Side-chain replacements in a nanobody against a DUF1934 protein

The target is a DUF1934 domain-containing protein from Eubacteriales: MGRKILLRIRGSRLDRDGKSNTMELITEGHLSEKDGIYYIEYEESRISGMEGVKNLISVREDKVSMQRSGSRPDRFLFEQGKKYMSSYQTSCGALQMGIYPIEVTHEMGENQGQVDLKYQLDIGGRHTGTGELELFYS

The starting nanobody (VHH) is: QLQLVESGGGLVQAGGSLRLSCTASGSALRMGWFRQGPGKEREFVASIDWTSGTTNYVDSVKGRFTISRDNAKNTLYLQMNSLKSEDTAVYYCAARQDVIIPLFDHWGKGTRVTVSS

The site lies mostly on the target's beta strands, where hydrophobic and aromatic residues such as F76, F78, Y88, M97, I99, Y119 and L121 mix with charged R13, E44 and R68. Helical residues R46 to S48 and loops including G49, M50, R72 and S91 also take part. The nanobody meets this surface largely through its CDR3 loop, especially residues 96 to 105. Numbering is sequential along each chain and follows no antibody scheme.

All structures and outcomes here are computed, so statements about binding describe predicted interface quality, untested by experiment. Each mutant is built on and compared with the baseline, meaning the best design so far.

V99P gives a predicted gain over the start. Proline keeps valine's backbone hydrogen bond to target R68 and its packing against F76 and M97, while trading target Y88 for L121. With such similar contacts, the benefit may come from the ring holding the loop in a suitable shape. V99P joins the baseline.

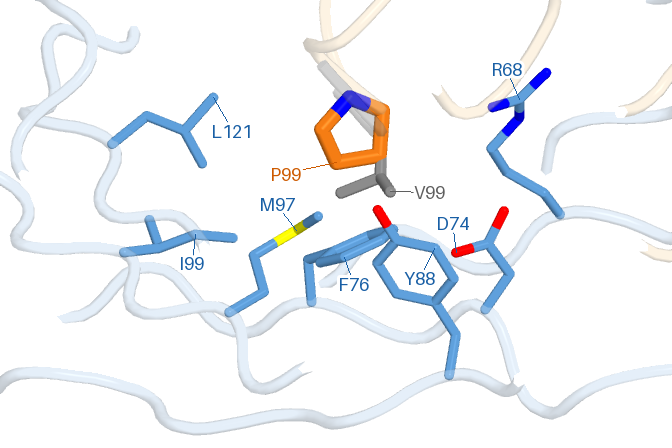
V99P near target R68, F76, M97 and L121, with the old side chain gray, the new one orange and target residues blue. Only one of the repeated predictions is pictured each time, with dashes for its possible hydrogen bonds; only those that persist from model to model count as bonds in the text.

I100R causes a large predicted loss. The isoleucine sits among target M66, F76, F78, I99, Y119 and L133, a strongly hydrophobic group. The mutant cannot be placed reliably on the target, so its contacts are unknown, but the cost of burying a charge there is a likely explanation.

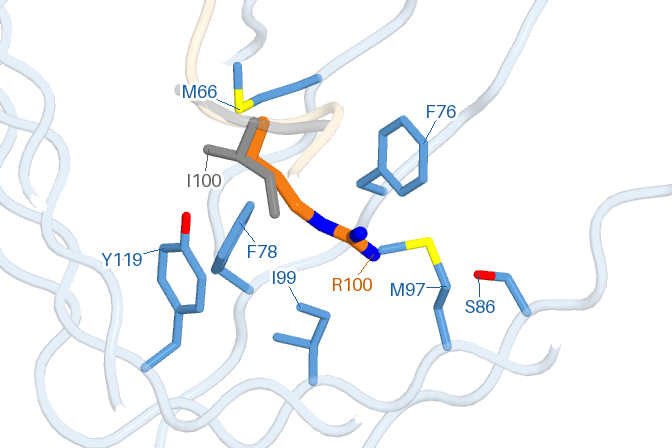
I100R with target M66, F76, F78, I99 and Y119.

With S47N+D98S, predicted binding is weaker. Binder S47 hydrogen-bonds to the backbone of target G49, which asparagine only grazes. Binder D98 forms a salt bridge with target R13, hydrogen-bonds to Y119 and packs against L121, whereas serine holds no lasting contact. Both replacements remove polar interactions, so either could be responsible.

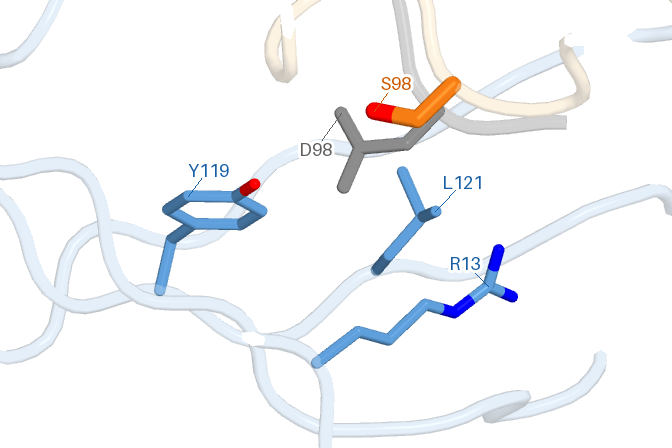
D98S with target R13, Y119 and L121.

R96P leaves predicted binding about the same and is not kept. Proline gives up the arginine's packing against target M50, but also removes a positive charge from beside target R68. Elsewhere, binder A28 and N74 gain hydrogen bonds to target S91 while some CDR3 packing disappears. These changes may simply cancel.

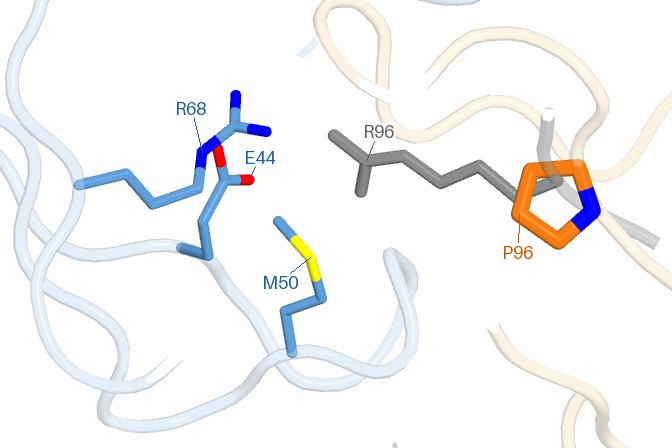
R96P with target E44, M50 and R68.

D98G is strongly disfavored by the calculation, and no dependable pose emerges. Glycine has no side chain to take over the aspartate's interactions with target R13, Y119 and L121. Since the serine-containing mutant suffers less, added backbone flexibility may contribute as well.

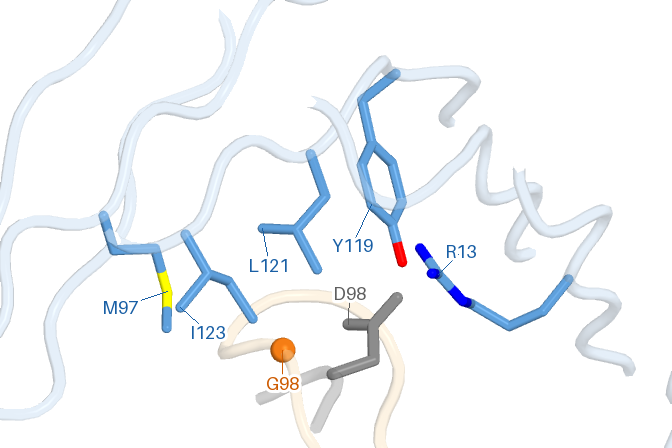
D98G laid onto the baseline pose, with target R13, Y119 and L121.

For R30I, the predicted effect is positive. At this CDR1 position, arginine hydrogen-bonds to the backbone of target G49 and rests against M50, while isoleucine packs against both. Binder D49 also gains a salt bridge with target R72. A compact hydrophobic side chain plausibly suits the methionine, and removing a positive charge may make it easier for R72 to approach. The baseline becomes R30I+V99P.

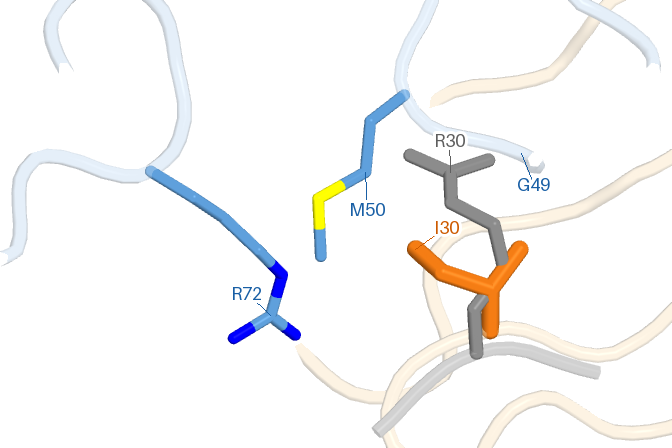
R30I with target G49, M50 and R72.

W50L+P102S is neutral in the calculation. In CDR2, the tryptophan's packing against target S91 gives way to a hydrogen bond between their backbones. At binder position 102, serine swaps proline's contact with target I9 for a hydrogen bond to target E44. Each position exchanges one interaction for another, and the baseline stays as it is.

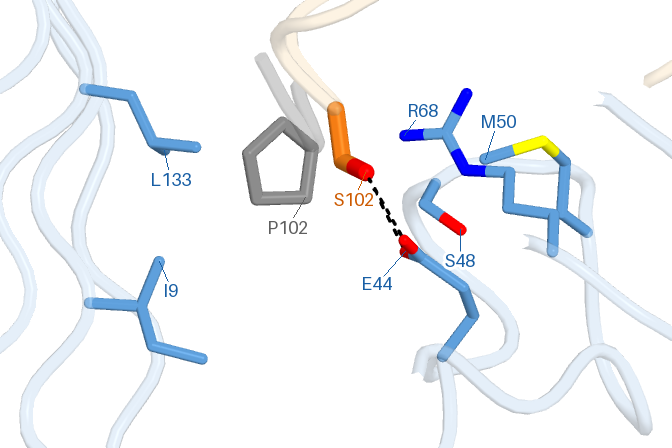
P102S with target I9, E44, S48 and R68.

L29M+D98G makes predicted binding much weaker. In the baseline, binder L29 lies against target Y88 and binder D98 engages target R13 and Y119, but the mutant has no trustworthy placement to compare. D98G already causes a large loss alone, so this says little about methionine at 29 beyond its failure to compensate.

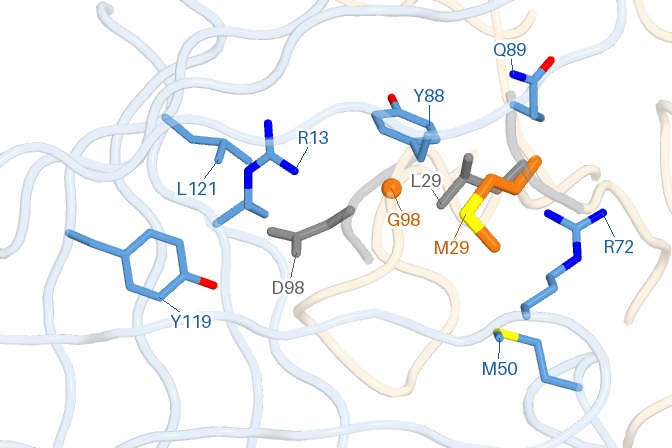
L29M+D98G with target R13, Y88, Y119 and L121.

I100L+F104N brings a large predicted loss, and the nanobody adopts a different pose. Leucine still reaches target F76, F78 and Y119, exchanging I99 for M66. Binder F104 covers target I47, S48 and G49, whereas asparagine leaves that patch and hydrogen-bonds to target Y88. Losing the ring may free the loop to move, although the altered branching at 100 could matter too.

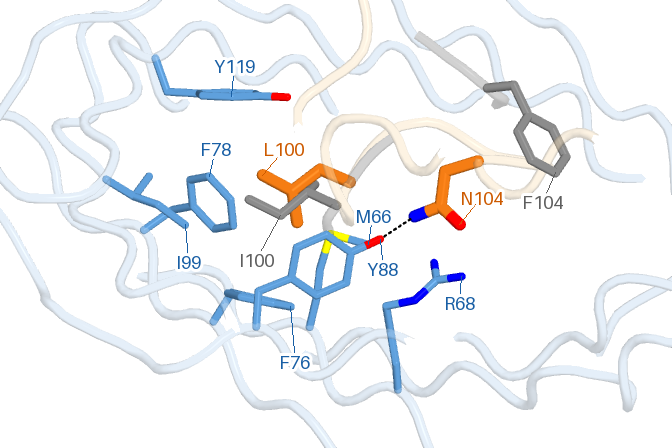
I100L+F104N with target M66, F76, F78, Y88 and Y119.

L103V+F104L produces no clear predicted change and is set aside. Valine keeps target M23 but no longer reaches G11. At binder 104, a backbone hydrogen bond to target I47 takes the place of the ring's packing, and binder I101 picks up target R13. An aromatic residue at 104 therefore seems dispensable, at least in this pairing.

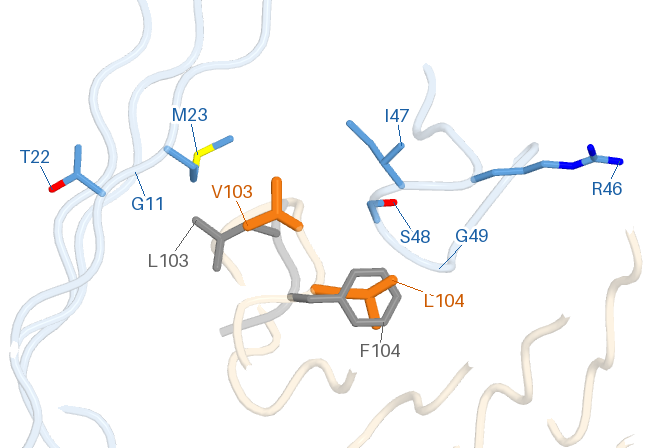
L103V+F104L with target G11, M23, I47, S48 and G49.

The predicted effect of D49T+F104H is negative. Threonine cannot keep the aspartate's salt bridge with target R72 and only brushes target G49. Histidine hydrogen-bonds to the backbone of target I47, but retains only S48 from the patch that phenylalanine covers. The lost charge pair and the reduced packing are both plausible causes.

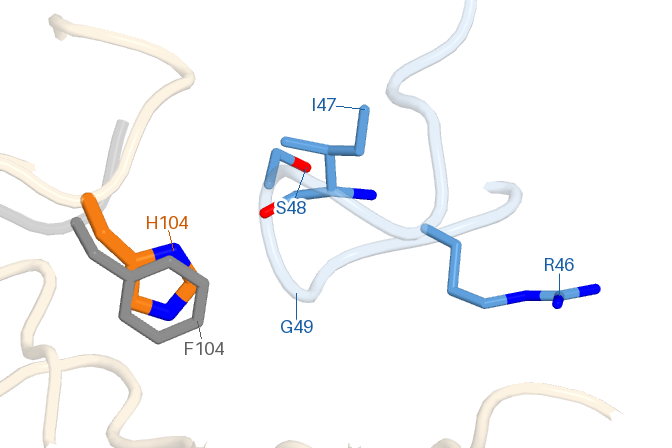
F104H with target R46, I47, S48 and G49.

D98N+I101L is heavily disfavored by the calculation. Asparagine is about the size of aspartate but uncharged, and it keeps target L121 while losing R13 and Y119. Binder I101 lies across target G11, S12, Y119 and G131, of which leucine retains only G11. Charge at 98 and shape at 101 may both matter, though this pair cannot separate them.

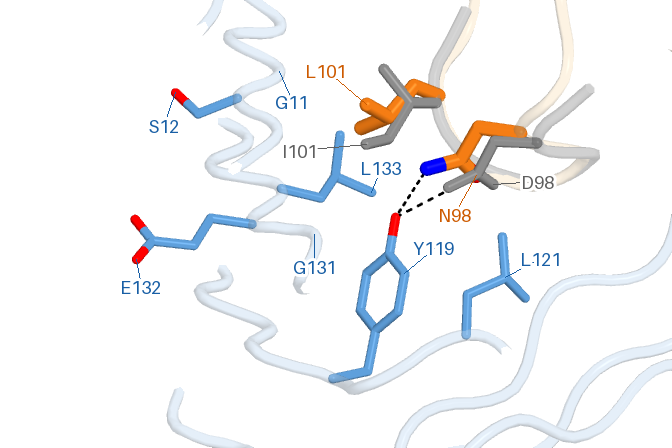
D98N+I101L with target G11, S12, Y119, L121 and G131.

With P102G, predicted binding is essentially unchanged. Proline's packing against target I9 is lost, and glycine only skims target M23 and S48. Binder I100 gains a backbone hydrogen bond to target R68, while binder R96 loses a salt bridge with target E44. Position 102 appears tolerant of small residues, but glycine is not carried forward.

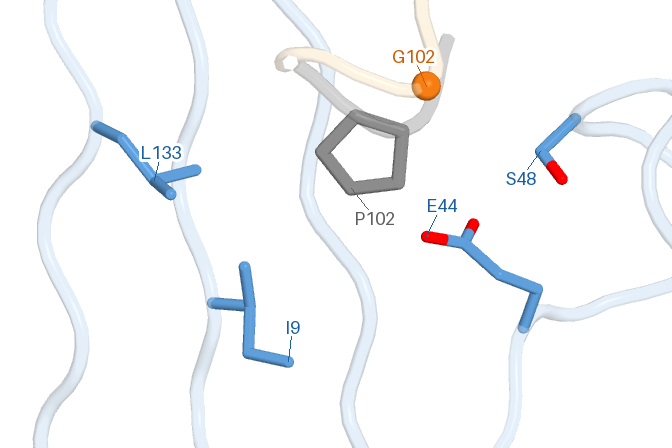
P102G with target I9, E44, S48 and L133.

L103S+F104Y makes predicted binding stronger. Serine keeps target M23 and lets go of G11, while tyrosine covers target I47, S48 and G49 just as phenylalanine does. These local contacts do not explain the gain. Small adjustments elsewhere may help, as binder L29 reaches target M50 and the backbone of binder Q97 bonds to target Y88, though other packing is lost. Both replacements enter the baseline alongside R30I+V99P.

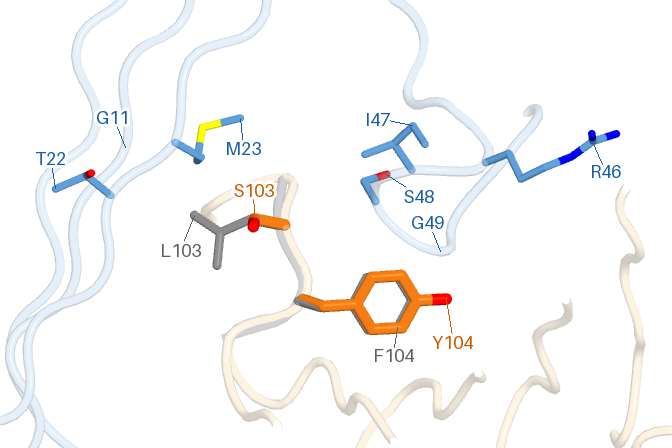
L103S+F104Y with target G11, M23, I47, S48 and G49.

R96E+I101L has a strongly negative predicted effect, with a shift in pose. Binder R96 pairs with target E44, hydrogen-bonds to the S48 backbone and touches M50. Glutamate, which E44 would be expected to repel, bonds to target Y88 instead. Leucine at 101 keeps target G11 and M23 but loses S12, R13 and G131. Both mutants containing I101L fare badly, yet each also changes a charged residue.

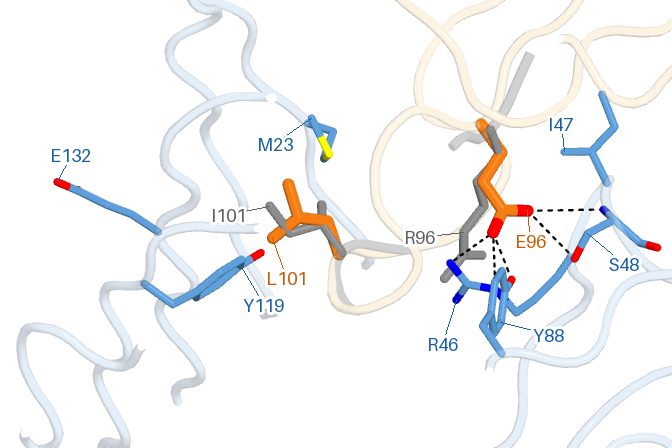
R96E+I101L with target M23, S48, Y88 and Y119.

I100E leads to a large predicted loss. Isoleucine packs against target F78, I99 and Y119. Glutamate touches target F76 and F78 and forms a salt bridge with R68, but also comes close to the negatively charged D74. Together with I100R, this suggests that the hydrophobic patch accepts neither charge, even when a salt bridge is available.

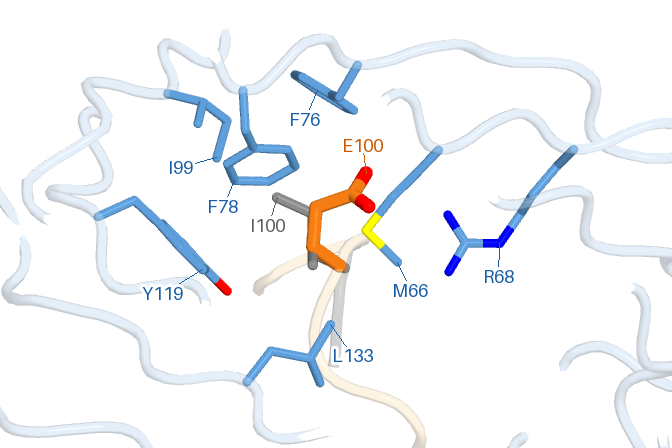
I100E with target R68, F76, F78, I99 and Y119.

For S27V+D98W, predicted binding is weaker. Valine in CDR1 packs against target Y88, T90 and L95, which serine hardly reaches. Tryptophan spreads over target R13, Y119, L121 and T128 through G131, but lacks the aspartate's salt bridge and hydrogen bond. One reasonable reading is that broader packing does not repay the loss of those polar interactions.

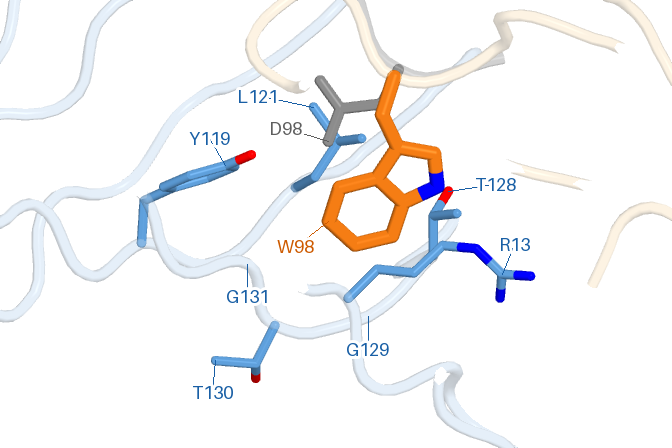
D98W with target R13, Y119, L121 and T128 through G131.

S27R+D49Y is disfavored by the calculation. Arginine adds a hydrogen bond to the backbone of target C92, where serine made only glancing contacts nearby. Tyrosine bonds to the backbone of target G49 and leans on M50, but gives up the salt bridge with target R72. Binder L29 also loses its hold on R72, so disengaging that arginine may outweigh the new bonds.

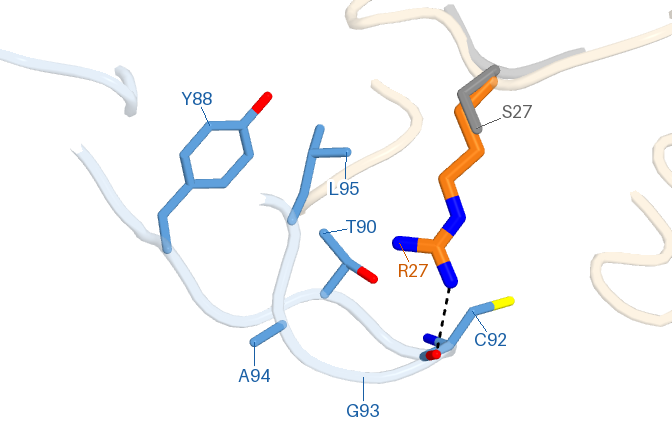
S27R with target Y88, T90, C92 and L95.

The best design in the series is R30I+V99P+L103S+F104Y, a large predicted gain over the start with a confidently modelled interface. Its sequence is: QLQLVESGGGLVQAGGSLRLSCTASGSALIMGWFRQGPGKEREFVASIDWTSGTTNYVDSVKGRFTISRDNAKNTLYLQMNSLKSEDTAVYYCAARQDPIIPSYDHWGKGTRVTVSS

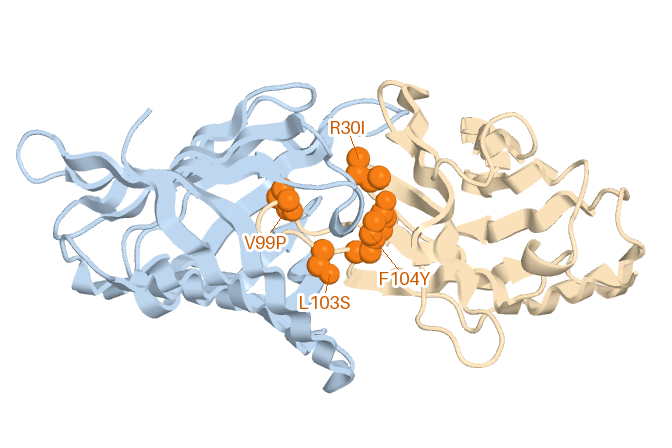
The whole final complex, with the target pale blue, the binder pale orange and side chains that differ from the start as orange spheres.

Against this target, the predictions favor a CDR3 that combines specific polar contacts with hydrophobic packing. The clearest evidence concerns binder positions 98 and 100. They favor aspartate at 98, facing target R13 and Y119, and isoleucine at 100, against target F78, I99 and Y119. Between them, proline is preferred to valine at 99. In CDR1, isoleucine is preferred to arginine at 30, beside target G49 and M50.

Paired replacements give more tentative support to binder I101 over target G11 and S12, binder D49 opposite target R72, and the combination of S103 with Y104, whose ring lies on target I47 to G49. Binder position 102 accepts small residues, and 96 tolerates proline in the baseline where it is tried.

The changes to avoid, according to the predictions, are a charge at 100 and glycine at 98. Every other mutant that removes D98, D49 or I101 also loses ground, as do the pairs containing R96E, F104N or F104H. Extra contacts alone are a poor guide here, since a new salt bridge or a broader patch of packing can accompany weaker predicted binding when it displaces a well-matched side chain.